Client: What is the target?

Consultant: It is a dinitrogenase iron-molybdenum cofactor biosynthesis domain-containing protein from Eubacteriales, possibly just one domain of it.

Client: The target sequence is MKKKTGFIFMGPYDPKVHHATFDTKVFTGNICTACNLEEAKEVACRMMADGVGMIELCGAFGAEGAQEIIKATEGKVAVGYVVHDREQDPLFEEFFKKKKPQND

The starting nanobody, numbered sequentially, is QVQLQESGGGLVQAGGSLRLSCAGSGRDLDNYATAWFRQAPGKEREFVSSIDVVFNMIVYRDSVKGRFTIARDNAANAVYLQMNSLKPEDTAVYYCAARVLYSRDYYWGQGTQVTVSS

This is the structural model for those sequences.
């Protein structure tokens, strides 16, 4: 019996457009998106109803967001979330920094 | 590195309200997930609420949902926690904390005391 897995990206995405499914002989992988926590809970619950047993969350969730997904799936789905080492903080801070207006 | 300063704590009777402020300096909090934690005497520090506007992530501890509201003021580089319908069990030192998005590690403020009397 195939294992079904999921990954949820948080960001300015449209879940109806920004998604992918990968089928193999042993795994089905589902990459989905959400634009806020409530939408992410809905996505996670749909994954659970579809038989997904393990969900990975992108780093936007943190421990607290992951706990909300665990509660939404009633503790029945394995849930993990991405983190980075503190030494990478400057690169992440720069990546998310709002750019100042450029002078022409 | 970001620096955080809490204010707005104090003594209030049960059922009352307080508004906590967390002012950021050194960095813009726009690119941080900013959170409130609290610690009562003899207990472990616990999560209360967080806000992140980049990913529209607002989270509340279940016991404060509907009573507390977290909000951001970008112009002031500050995050607020509006605490309504306060209960004696909300008595704690409240800490502001901020982390770079995707980081596991928080930078912490010094804390502000909230005391709710019966």
């Amino acid at each position: 019996m195939k294992k079904k897995t999921g990954f949820i990206f948080m960001g300015p995405y449209d879940p109806k457009v920004h998604h992918a499914t990968f089928d193999t002989k042993v795994f089905t992988g589902n990459i989905c998106t959400a634009c806020n926590l409530e939408e992410a809970k809905e996505v996670a619950c749909r994954m659970m109803a579809d038989g997904v047993g393990m969900i990975e969350l992108c780093g936007a969730f943190g421990a607290e967001g992951a706990q909300e997904i665990i509660k939404a799936t009633e503790g029945k789905v394995a849930v993990g979330y991405v983190v980075h080492d503190r030494e990478q903080d400057p690169l992440f801070e720069e990546f998310f920094k709002k750019k100042k207006p450029q002078n022409d | 590195q970001v620096q955080l300063q809490e204010s707005g704590g104090g003594l209030v009777q049960a059922g009352g309200s307080l508004r906590l402020s967390c002012a950021g300096s050194g960095r813009d909090l726009d690119n941080y997930a900013t959170a409130w934690f609290r610690q009562a005497p003899g207990k472990e520090r616990e999560f209360v609420s967080s806000i992140d506007v980049v990913f529209n992530m607002i989270v509340y501890r279940d016991s404060v949902k509907g009573r507390f509201t977290i909000a951001r003021d970008n112009a002031a580089n500050a995050v607020y926690l509006q605490m309504n319908s306060l209960k004696p069990e909300d008595t704690a030192v409240y800490y502001c904390a901020a982390r770079v998005l995707y980081s596991r590690d928080y930078y912490w403020g010094q804390g502000t005391q909230v005391t709710v009397s019966s």

Where is the site?

Consultant: It spans target loops around Met10, Ala60 and His84 and helices bearing Glu64, Glu68 and Arg86 to Phe96. Every structure and binding effect here is a computed prediction, not a measurement. Each step makes replacements in the binder's running best, and only improvements are carried forward.

Client: With arginine 99 to lysine and valine 100 to proline, is the binder stronger or weaker?

Consultant: Neither, it is predicted about on par. In CDR3, position 99 stays peripheral, while proline gives up valine's packing against target Asp89, Phe92 and Glu93, at little apparent cost.

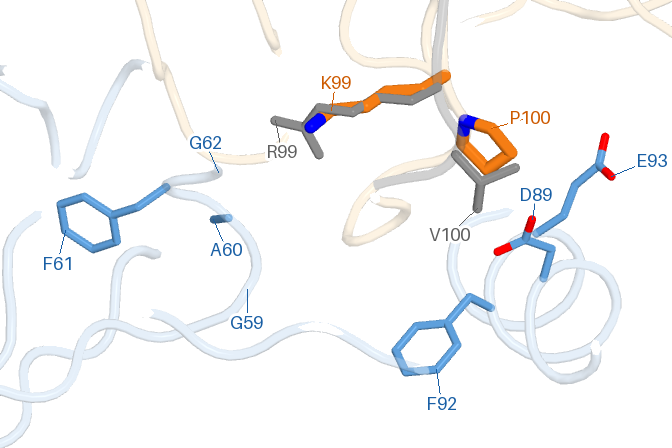
Positions 99 and 100, old side chains gray and new orange, with target Asp89, Phe92 and Glu93 in blue. Only one of the repeated predictions is pictured each time, with dashes for its possible hydrogen bonds; the text counts only contacts that most of the models share.

Client: Is binding worse with tyrosine 102 to methionine, serine 103 to tyrosine and aspartate 105 to glutamine?

Consultant: Yes, it is predicted worse. These CDR3 replacements lose hydrogen bonds to target His84 and Asp89 and a salt bridge to Arg86. The new tyrosine's contacts with target His84 through Arg86 apparently cannot compensate.

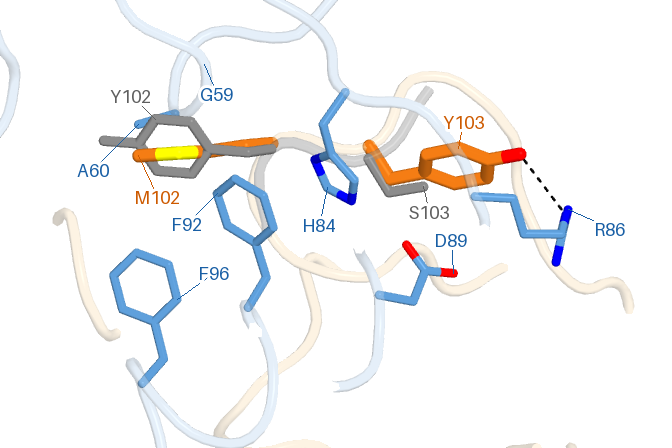
Methionine 102 and tyrosine 103 with target His84, Arg86 and Asp89.

Client: Would arginine 27 to histidine and aspartate 105 to glutamate leave binding unaffected?

Consultant: Essentially, the prediction says. Histidine in CDR1 trades a salt bridge to target Glu93 for a hydrogen bond and packing, while glutamate keeps the charge pairing with target Arg86.

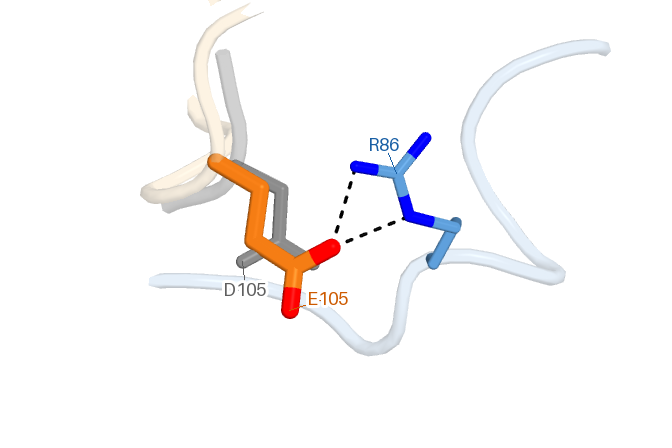
Aspartate 105 to glutamate beside target Arg86.

Client: Does methionine 57 to valine do anything?

Consultant: Yes, it weakens predicted binding. This CDR2 methionine touches target Met10, Leu37 and Phe61. Valine keeps only Met10, probably because it lacks the reach.

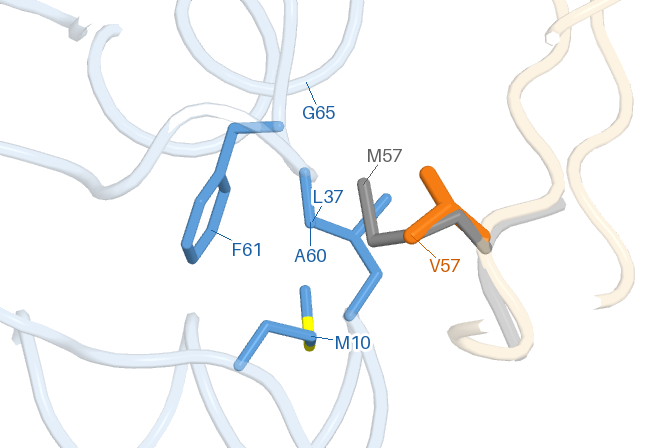
Methionine 57 to valine with target Met10, Leu37 and Phe61.

Client: Is binding lost with valine 54 to serine and phenylalanine 55 to proline?

Consultant: Yes, predicted binding declines, and no reliable pose emerges. Removing the CDR2 ring that covers target Met10, Gly11, Ala60 and Phe96 is a plausible cause, though serine may contribute.

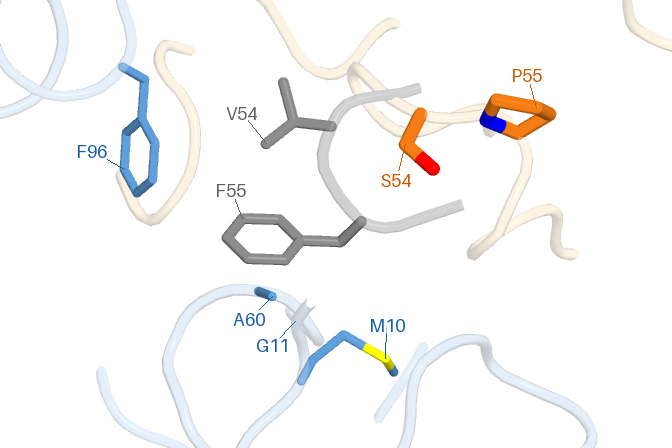
Serine 54 and proline 55, laid onto the earlier pose, with target Met10, Ala60 and Phe96.

Client: Is the leucine 101 to proline variant stronger or weaker?

Consultant: Neither, by prediction. Both nonpolar side chains rest against target Phe96. Binder Asn31 gains a hydrogen bond to the target Lys98 backbone, without evident benefit.

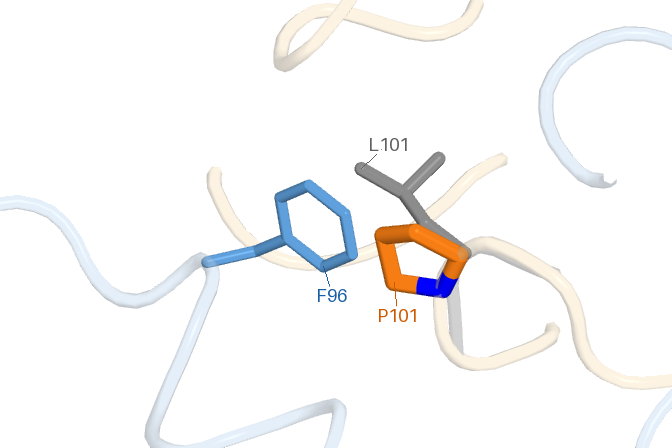
Leucine 101 to proline beside target Phe96.

Client: Is leucine 101 to proline worse when joined by aspartate 105 to tyrosine?

Consultant: No, it is predicted better, and becomes the running best. Tyrosine replaces the salt bridge with packing against target Arg86, while binder Tyr106 and Tyr107 lose contacts. Proline alone is neutral, so the gain probably depends on tyrosine, whose ring suits arginine's flat, charged end.

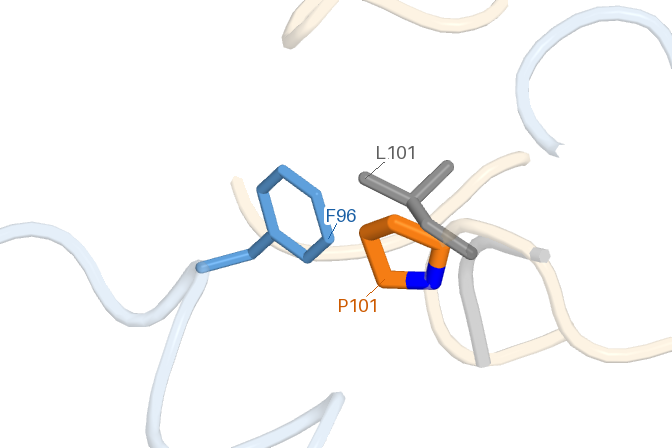
Proline 101, from the paired replacement, beside target Phe96.

Client: Would aspartate 30 to serine and tyrosine 105 to aspartate leave binding unaffected?

Consultant: No, it is expected to drop. Serine in CDR1 only grazes target Lys98, where aspartate packs. The salt bridge to target Arg86 returns, but seems a poor exchange for the ring.

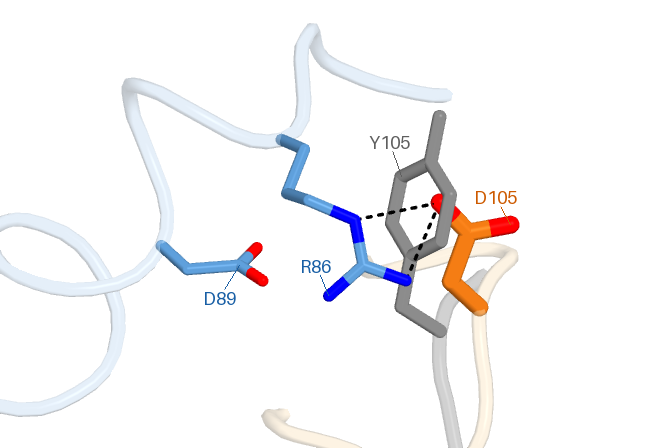
Tyrosine 105 to aspartate with target Arg86 and Asp89.

Client: Do valine 59 to asparagine and valine 100 to asparagine change anything?

Consultant: Yes, predicted binding weakens sharply, with no dependable pose. The first valine lies against target Glu68, the second against Phe92 and Glu93. Polar amides may suit these spots poorly, but their effects cannot be separated.

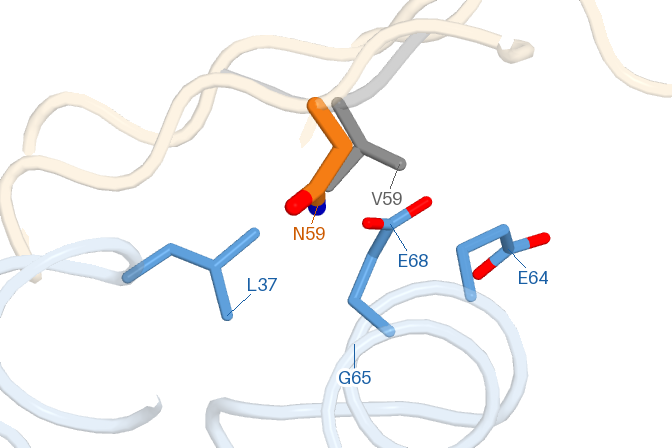
Valine 59 to asparagine with target Glu64 and Glu68.

Client: Is binding lost with tyrosine 105 to serine?

Consultant: Yes, it declines in the prediction. Serine scarcely reaches target Arg86, suggesting that the ring matters and a hydroxyl alone is insufficient.

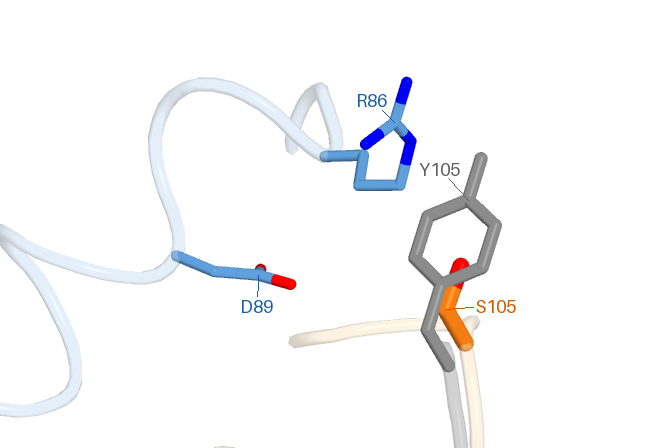
Tyrosine 105 to serine with target Arg86 and Asp89.

Client: Is the serine 103 to glutamate variant stronger or weaker?

Consultant: Far weaker by prediction, and its placement is uncertain. Serine hydrogen-bonds to target Asp89, so glutamate probably crowds the spot and brings two negative charges together.

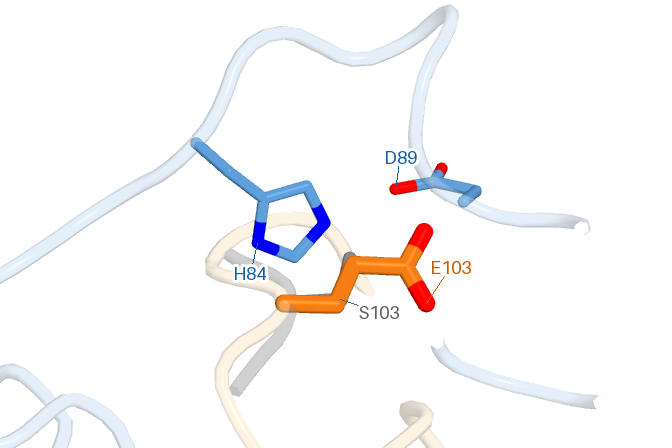
Serine 103 to glutamate with target His84 and Asp89.

Client: Is phenylalanine 55 to tryptophan worse than the running best?

Consultant: No, it is predicted better, and is kept. Tryptophan holds target Met10 and Gly11 and adds Pro12, while leaving Ala60 and Phe96. The broader ring may cover this nonpolar loop better.

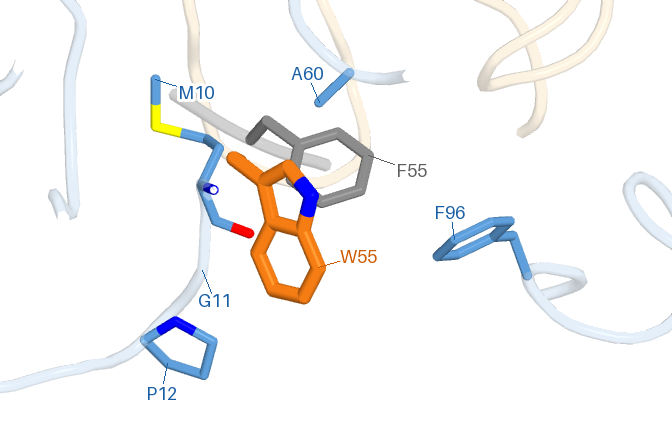
Phenylalanine 55 to tryptophan with target Met10, Gly11 and Pro12.

Client: Would isoleucine 58 to methionine, proline 101 to valine and tyrosine 102 to methionine leave binding unaffected?

Consultant: No, modelled binding drops. Position 58 is marginal, and the other two keep their partners, including target Phe96. However, binder Trp55 slips off target Pro12 and binder Met57 off target Met10, so the cost may be indirect.

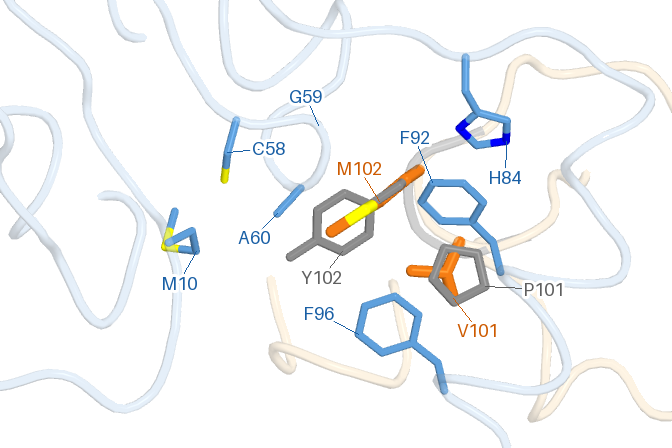
Valine 101 and methionine 102 with target His84, Phe92 and Phe96.

Client: Do tryptophan 55 to tyrosine and arginine 104 to methionine have any effect?

Consultant: Yes, they greatly weaken predicted binding. Tyrosine keeps tryptophan's partners and adds target Ala60, while methionine in CDR3 still touches target Val83. The contacts do not explain the fall.

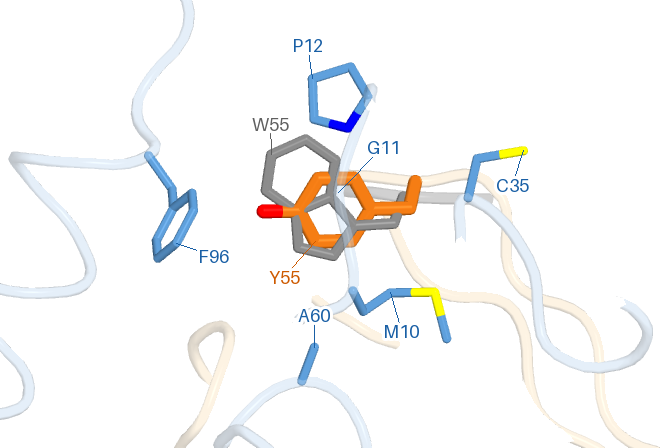
Tryptophan 55 to tyrosine with target Met10, Pro12 and Ala60.

Client: Is binding lost with aspartate 30 to glutamate?

Consultant: No, it is predicted to hold. Both acids merely brush target Lys98, so the extra length seems immaterial.

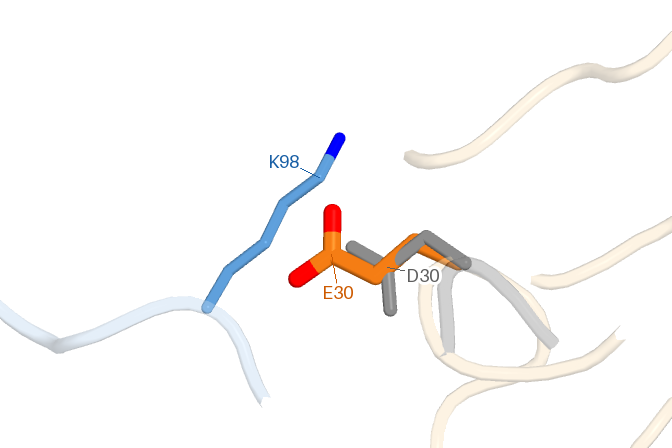
Aspartate 30 to glutamate beside target Lys98.

Client: With tyrosine 32 to tryptophan and arginine 99 to lysine, is the binder stronger or weaker?

Consultant: Stronger by prediction, so both are kept. Tryptophan in CDR1 retains the hydrogen bond to target Glu93 and adds packing there, while lysine makes no lasting contact. Binder Asn31 shifts its hydrogen bond to the target Phe96 backbone. The larger ring plausibly helps, but is not tried alone.

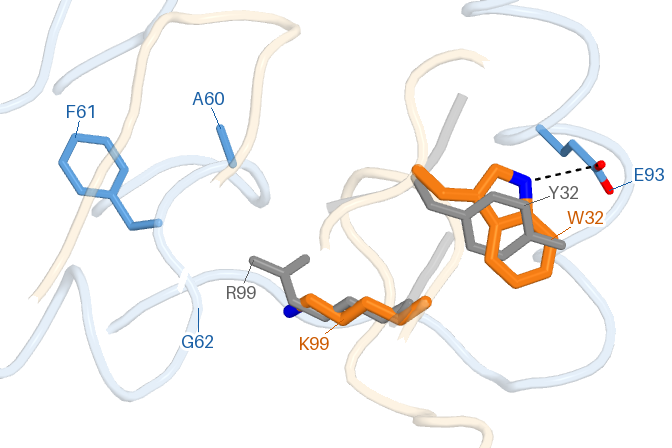
Tryptophan 32 and lysine 99 with target Ala60, Gly62 and Glu93.

Client: Is tryptophan 55 to arginine worse than the running best?

Consultant: Yes, it is predicted worse. Arginine abandons target Met10 through Pro12 for Ala60, and new contacts from binder Asn56 and Val59 do not make up for it. A flexible, charged chain seems ill suited to that nonpolar loop.

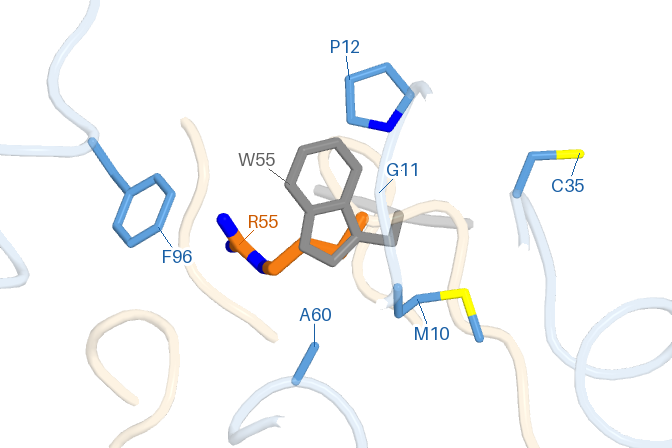
Tryptophan 55 to arginine with target Met10, Pro12 and Ala60.

Client: Would aspartate 28 to leucine, aspartate 52 to serine and methionine 57 to asparagine leave binding unaffected?

Consultant: No, predicted binding rises, and all three are kept. Asparagine leaves target Met10 and Phe61, but packs against Asn36 and Leu37 and hydrogen-bonds to the Leu37 backbone. The other replacements remove marginal CDR1 and CDR2 acids near target Glu93 and Ala60, perhaps easing repulsion from this acidic site. Binder Arg27 loses its salt bridge. No single replacement can take the credit.

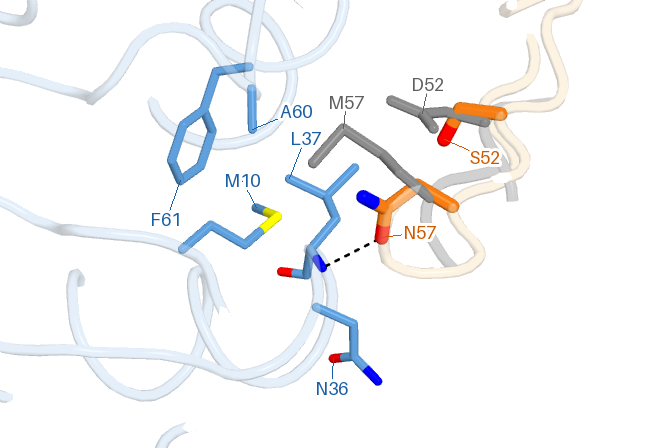
Serine 52 and asparagine 57 with target Asn36, Leu37 and Ala60.

Client: Does tyrosine 107 to arginine do anything?

Consultant: Not really, it is predicted neutral. This CDR3 tyrosine only skims target Arg86 and arginine makes no stable contact, so little seems at stake.

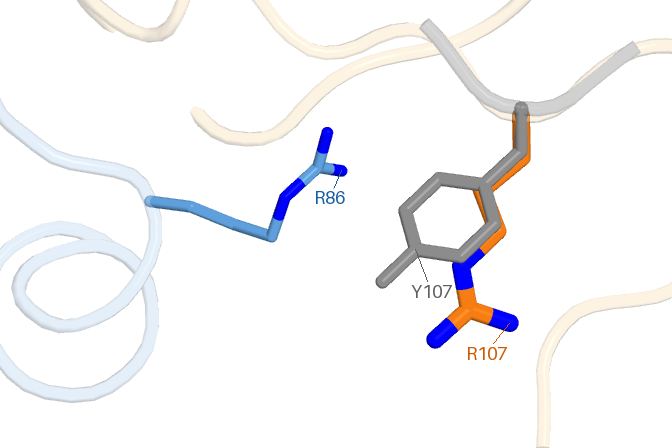
Tyrosine 107 to arginine near target Arg86.

Client: Which design is best overall?

Consultant: The one carrying Leu28, Trp32, Ser52, Trp55, Asn57, Lys99, Pro101 and Tyr105. It is predicted to bind far better than the start, with a confidently modelled interface.

Its sequence is QVQLQESGGGLVQAGGSLRLSCAGSGRLLDNWATAWFRQAPGKEREFVSSISVVWNNIVYRDSVKGRFTIARDNAANAVYLQMNSLKPEDTAVYYCAAKVPYSRYYYWGQGTQVTVSS

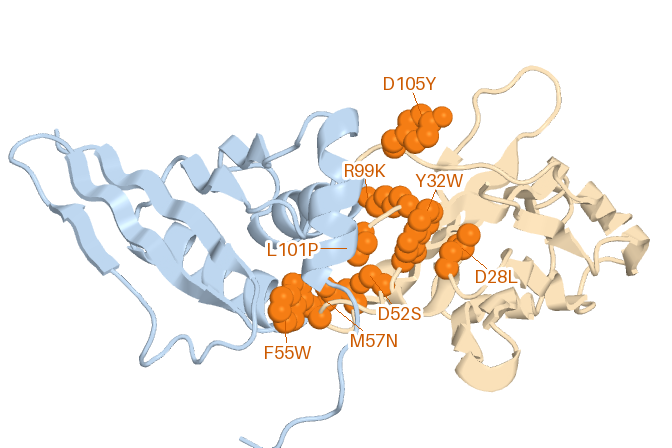
The final complex, target pale blue and binder pale orange, with side chains that differ from the start as orange spheres.

Client: What does this target want from a binder?

Consultant: The predictions favor aromatic rings at binder positions 55, for tryptophan against target Met10 through Pro12, and 105, for tyrosine against target Arg86. They also favor small, hydrogen-bonding Ser103 facing target Asp89, and a side chain at 57 that reaches target Leu37, as methionine and asparagine do.

With less certainty, since they change only in combinations, the predictions favor binder Trp32 on target Glu93, binder Tyr102 among target Ala60, His84, Phe92 and Phe96, and keeping binder Val59, Val100 and Arg104. Binder positions 30, 101 and 107 tolerate the single replacements tried. The choices to avoid are arginine at 55, valine at 57, serine at 105 and, especially, glutamate at 103.